Nanobody substitutions against an ester cyclase from Actinomycetes

Target ester cyclase: MSREENKVIIRRVFDEIASKGDFDVVDEIYAEDYLDHAPFPGAPAGRAGVKHSIGGLRTAFPDLHVTVEDMSAHGDKVAAHNTWAGTHTGEVLGISPTGRSVSFGGVVVFRLKNGLIVERWAIDLELDLLKELGMNLRWSRPKV

Starting nanobody binder, numbered sequentially along its chain: EVQLVESGGGLVQAGGSLRLSCVASGITESLIMMAWYRQPPGNERDWVATIIFDRTAYADSVKGRFTVSRDNAKNTLYLQMNSLEPEDTATYYCWDFDYDIWGQGTLVTVSS

All structures and binding effects described here are model predictions, not experimental findings.

The first variant makes F97L in the binder's CDR3, where the phenylalanine lies against target strand residues K77, V109 and W121. The substitution is predicted to be tolerated. Leucine reaches the same residues, suggesting that an aromatic ring is dispensable here. The starting design remains the parent sequence.

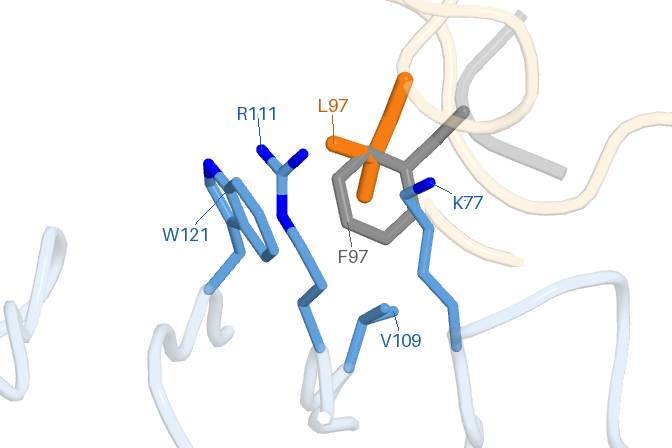
F97L beside target K77, V109 and W121, with the old side chain in gray, the new one in orange and target residues in blue. Throughout, dashed lines are the polar contacts of just the one model drawn; the discussion ignores those that don't recur across predictions.

A57K/F97L combines that substitution with one in CDR2, where the alanine touches target I123. This variant is predicted to bind more tightly and becomes the parent sequence. K57 still meets I123, L97 keeps target K77 and W121 but not V109, and binder I52 gains target A122. Since F97L alone is neutral, the gain probably comes from the lysine, alone or in combination, perhaps because its long stem covers I123 better.

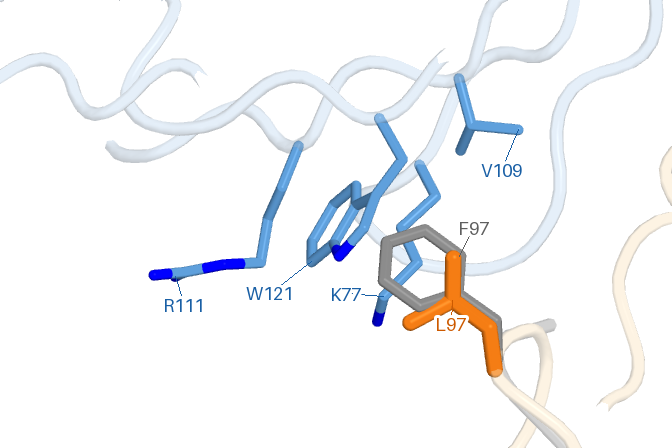
F97L with target K77, V109, R111 and W121.

K57L replaces that lysine, which rests on target I123. The substitution is predicted to be severely damaging, and lysine stays. The model finds no reliable binding arrangement, leaving no contacts to explain the loss. Uncharged alanine works here too, so leucine's branched, hydrophobic bulk is a likelier cause than the missing charge.

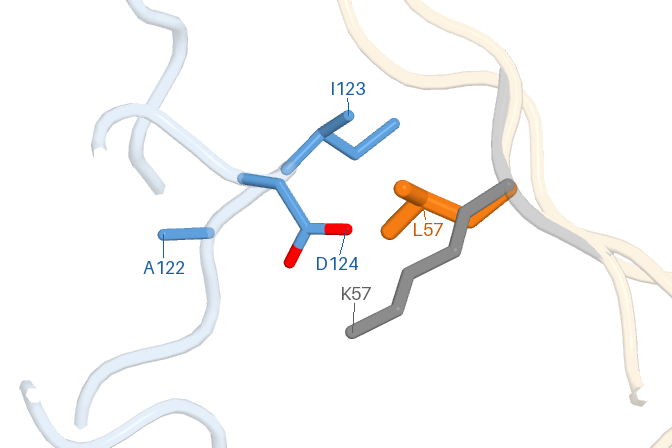
K57L laid onto the earlier design's pose, near target A122, I123 and D124.

F53Y/R55L alters CDR2, where F53 covers target A79, A80, H81 and V107, while R55 touches target V107 and I123 and forms a salt bridge with helix residue D128. The pair is predicted to be tolerated, without displacing the parent sequence. The binder docks differently, with Y53 against target H74 and A79, and L55 against D70, A79, A80 and V107. New packing may offset the lost salt bridge, which says little about either substitution in the original pose.

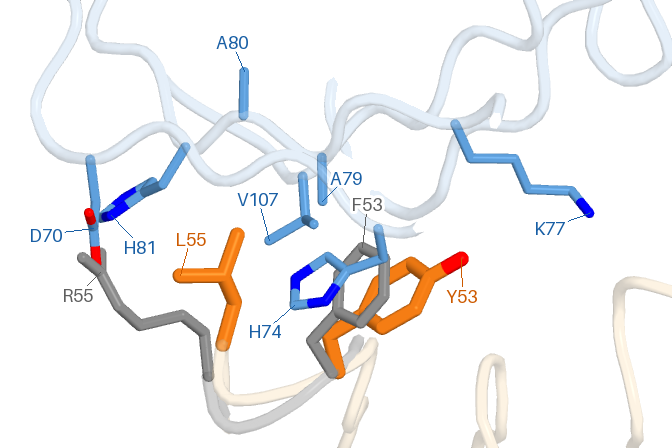
F53Y/R55L with target D70, H74, A79 and V107, the old binder laid onto the new pose.

In CDR1, I32S replaces an isoleucine that contacts target H74 and A79. Weaker binding is predicted, so isoleucine is retained. Serine makes no lasting contact and the pose shifts: binder T50 gains target I123, but binder I52 loses V109 and A122, and binder R55 loses I123. A small polar side chain probably cannot anchor the loop on these strands.

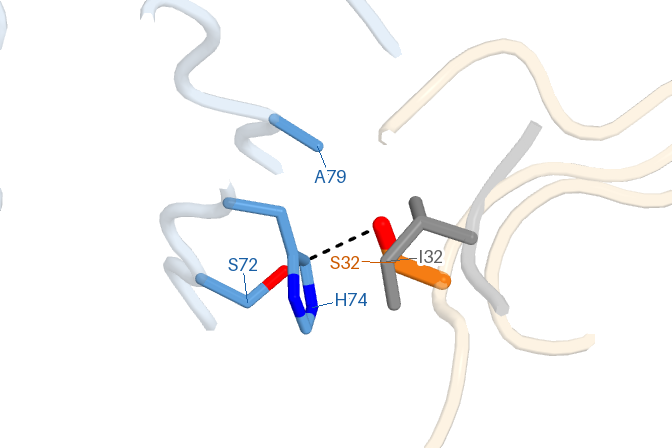
I32S with target S72, H74 and A79.

I52L changes a CDR2 residue seated on target V107, V109, A122 and I123. The variant is predicted to bind more weakly and is set aside. Leucine loses A122 while keeping the rest. The two side chains are isomers, so this hydrophobic patch seems to prefer isoleucine's branching close to the backbone.

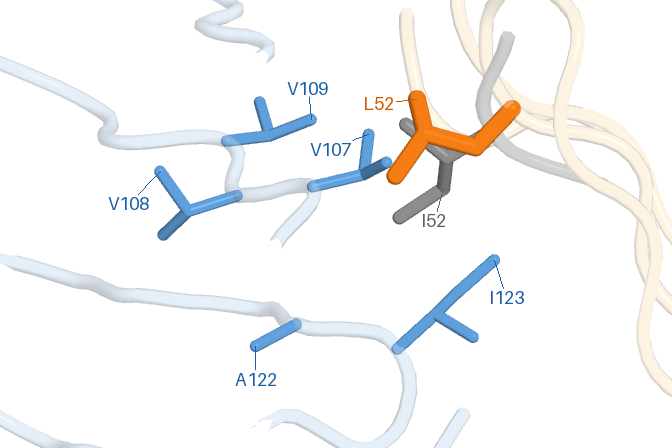
I52L with target V107, V109, A122 and I123.

Next door, F53L removes the ring that covers target A79, A80, H81 and V107. This is predicted to be advantageous, and L53 enters the parent sequence. Leucine touches only A79 and V107. The reduced contact does not itself explain the gain, though a compact aliphatic group may fit these small nonpolar residues more easily.

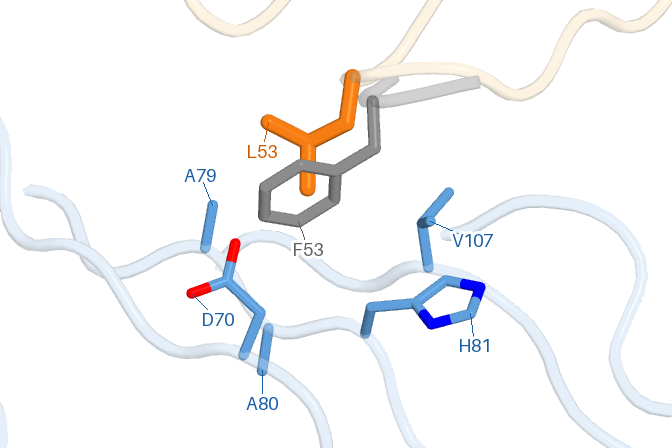
F53L with target A79, A80, H81 and V107.

R55H replaces the arginine that lies along target V107 and I123 and pairs with D128. Binding is predicted to be far weaker, and arginine is kept. Histidine touches target H81 and V107 in a shifted pose. Binder I52 loses target W121 and binder L53 loses V107, while binder W102 meets target V144 and binder K63 approaches the like charge of target K131. Histidine, shorter and mostly neutral, probably cannot replace arginine's packing and polar reach.

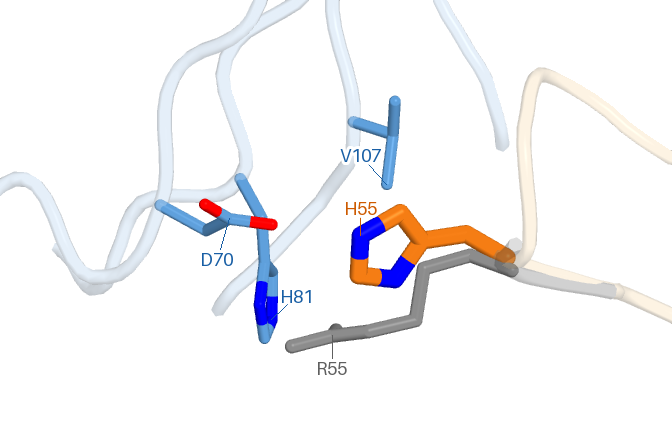
R55H with target D70, H81 and V107, the old binder laid onto the new pose.

S30P/L97K changes a CDR1 serine that grazes target H74 and the CDR3 leucine against target K77 and W121. The combination is predicted to be damaging and is dropped. The binder adopts another pose, with P30 making no persistent contact and K97 at target I123. Proline may constrain CDR1, or lysine may be repelled by target K77, but the effects cannot be separated.

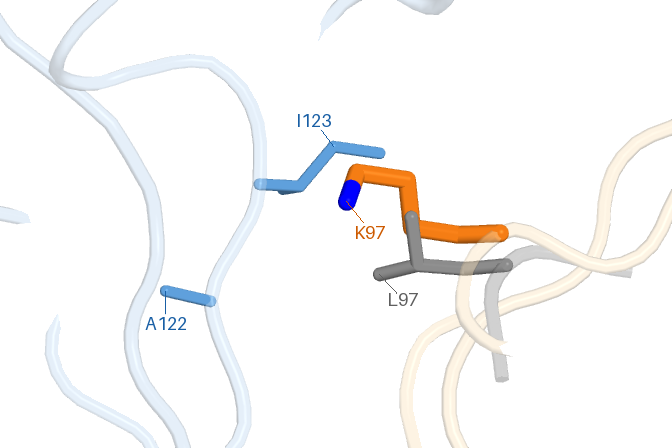
L97K with target A122 and I123, the old binder laid onto the new pose.

R55S/L97Q puts polar residues in place of the arginine contacting target V107, I123 and D128 and the leucine contacting target K77 and W121. The variant is predicted to bind much more weakly, leaving the parent sequence unchanged. No dependable pose emerges. Losing nonpolar packing in both loops along with a salt bridge is a plausible cause, although neither substitution can be singled out.

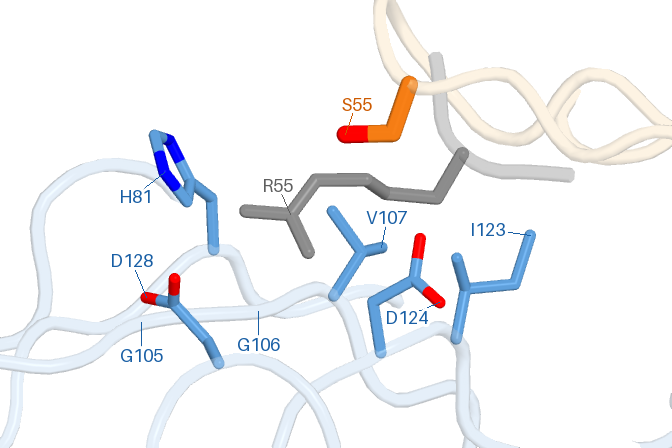
R55S with target G105, V107, I123 and D128.

T50I alters a CDR2 threonine in marginal contact with target I123. It is predicted to be damaging and is not kept. Isoleucine likewise only brushes I123, so the added hydrophobic bulk finds no new surface, and the contacts do not explain the decline.

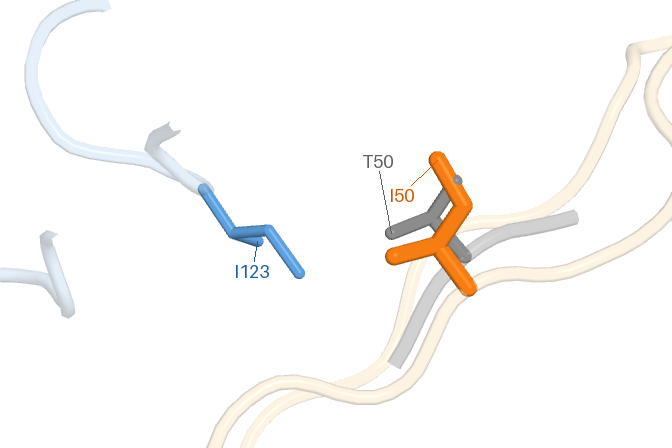
T50I beside target I123.

D98E lengthens a CDR3 aspartate that only skims target K77. The model predicts weaker binding, so aspartate remains. Glutamate forms a salt bridge with K77 and touches target W121, but the binder sits in a different pose. The rearrangement may cost more than the new ion pair returns.

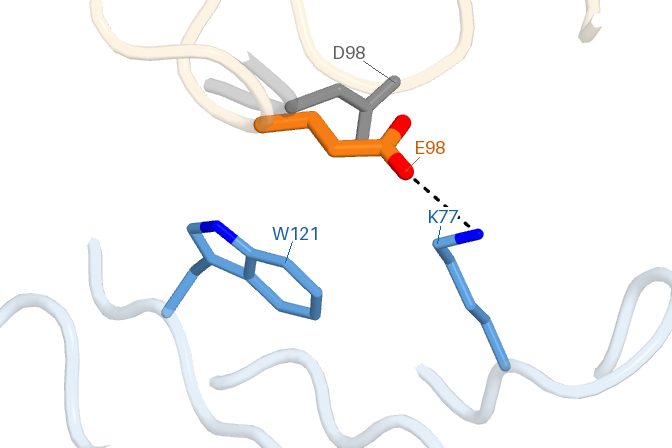
D98E with target K77 and W121, the old binder laid onto the new pose.

D100E lengthens another CDR3 aspartate, which has no stable target contact in the current parent sequence. This variant is predicted to bind more tightly and is carried forward. E100 forms a salt bridge with target strand residue R111. The extra methylene probably brings the carboxylate within reach without the binder having to move.

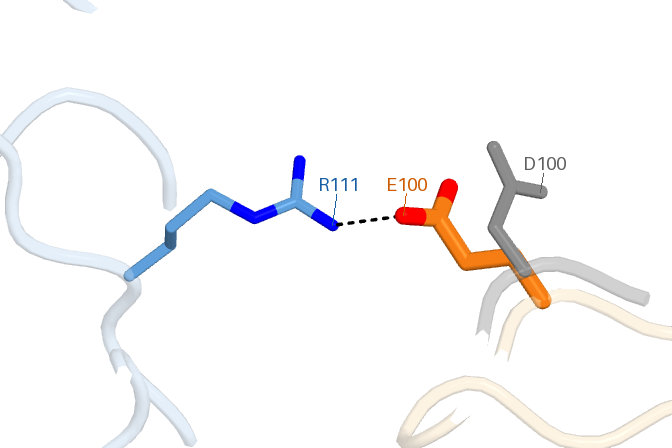
D100E beside target R111.

R55G/E100Y replaces that glutamate, paired with target R111, and the arginine, which now hydrogen bonds to the backbone of target G105 and lies on V107 and I123. The pair is predicted to be highly damaging and is discarded. The model cannot place the binder with confidence. Glycine has no side chain and tyrosine no negative charge, so either or both may be responsible.

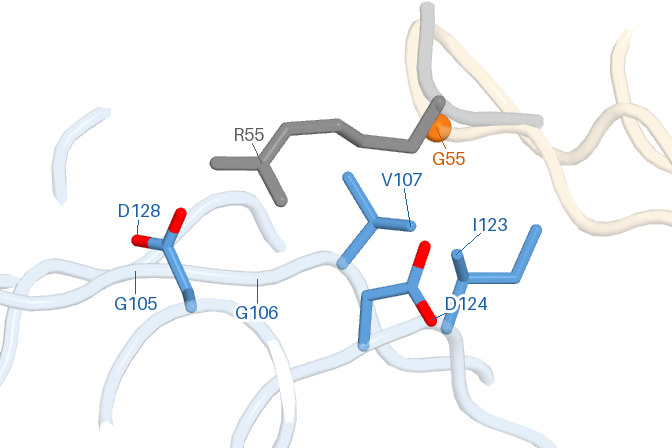
R55G laid onto the earlier design's pose, near target G105, V107, I123 and D128.

T50E introduces a charge where threonine lightly touches target I123. Much weaker binding is predicted, and threonine stays. Glutamate pairs with target R141, which binder W47 also meets, and the pose shifts. Binder I32 loses target A79 and V109, while binder M33 moves onto them from target W121. The salt bridge seems to draw the binder off its hydrophobic seat, and neither larger residue tried at position 50 matches threonine.

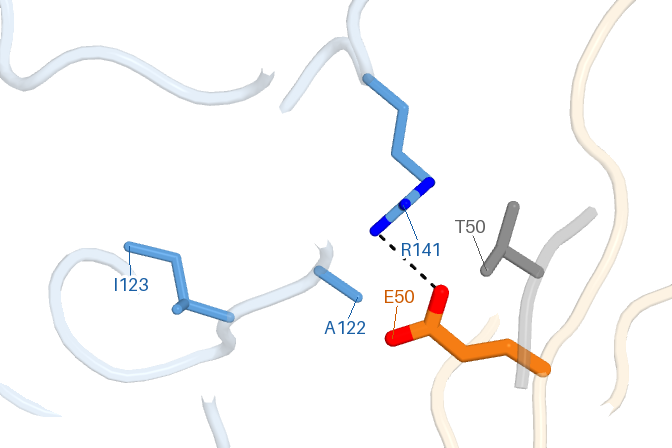
T50E with target A122, I123 and R141.

L97I swaps the leucine against target K77 and W121 for its isomer. The variant is predicted to bind more weakly and is not adopted. Isoleucine keeps both contacts and adds a backbone hydrogen bond to K77, with which binder E100 also forms a salt bridge. These contacts do not account for the loss. Branching near the backbone, absent from both leucine and phenylalanine, may suit this loop poorly.

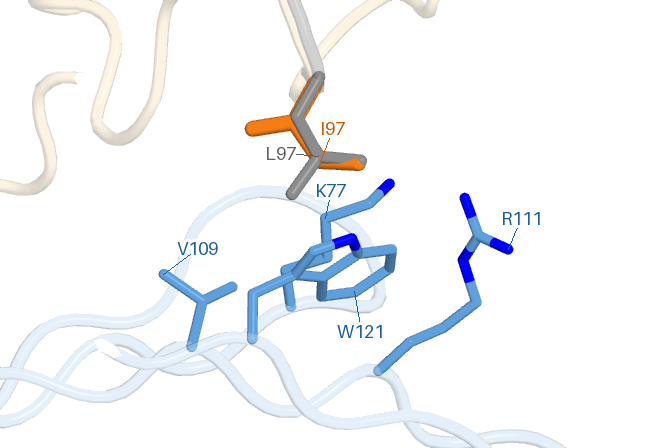
L97I with target K77, V109, R111 and W121.

I32F enlarges the CDR1 isoleucine, which now touches target H74, A79 and V109. The substitution is predicted to be advantageous and joins the parent sequence. Phenylalanine keeps those contacts and extends over target S72, A73, K77 and V78, although binder I52 loses V109. The flat ring probably fills a stretch of strand surface that isoleucine covers partly and serine leaves bare.

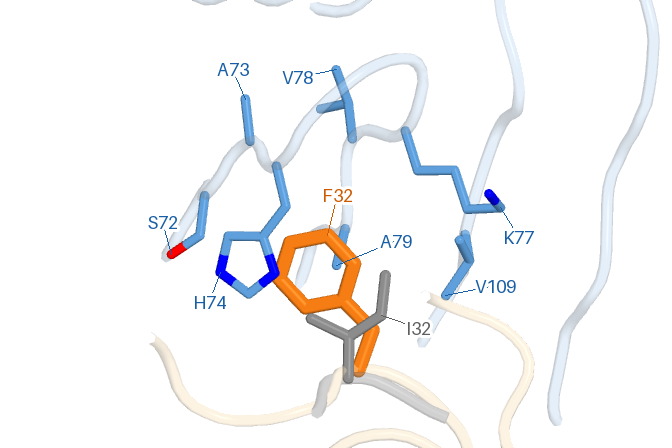
I32F with target S72, A73, H74, K77, V78, A79 and V109.

The best design overall carries I32F/F53L/A57K/F97L/D100E. It has a confidently modelled interface and is predicted to bind far more tightly than the starting nanobody.

Final sequence: EVQLVESGGGLVQAGGSLRLSCVASGITESLFMMAWYRQPPGNERDWVATIILDRTKYADSVKGRFTVSRDNAKNTLYLQMNSLEPEDTATYYCWDLDYEIWGQGTLVTVSS

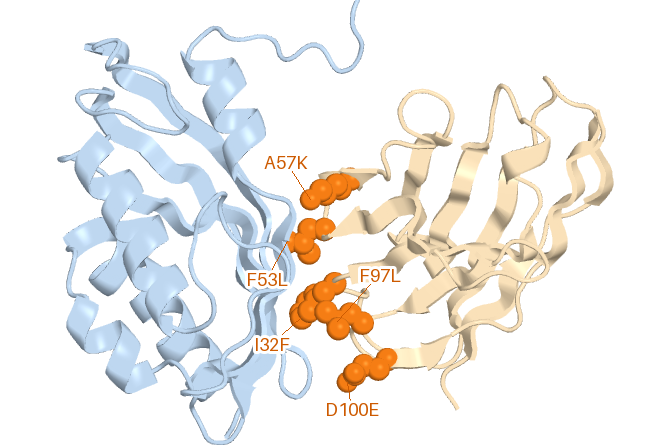
The final complex, with the target in pale blue, the binder in pale orange and side chains that differ from the start as orange spheres.

For this target, the predictions favor closely fitted hydrophobic side chains across its strands. Binder position 32 suits a broad aromatic ring spanning target S72 to H74, K77 to A79 and V109. Position 52 prefers isoleucine against target V107 and W121 to I123, and position 53 prefers leucine on target A79 and V107. Position 97 accepts leucine or phenylalanine against target K77, V109 and W121, with binder M33 also touching W121.

Around that core, the predictions favor long charged side chains: arginine at binder position 55 across target V107 and I123 to the G105 backbone, lysine at 57 over target I123, and glutamate at 100 reaching target R111. Binder E29 pairs with target R3, and binder S30 makes a backbone hydrogen bond to target H74, though neither is tested alone.

The predictions argue against serine at binder position 32, histidine at 55, leucine at 57, enlarging T50, and treating leucine and isoleucine as interchangeable at 52 or 97. They also disfavor salt bridges that come with a displaced binder, as with T50E and D98E, so a new contact is best judged by whether the hydrophobic core stays seated.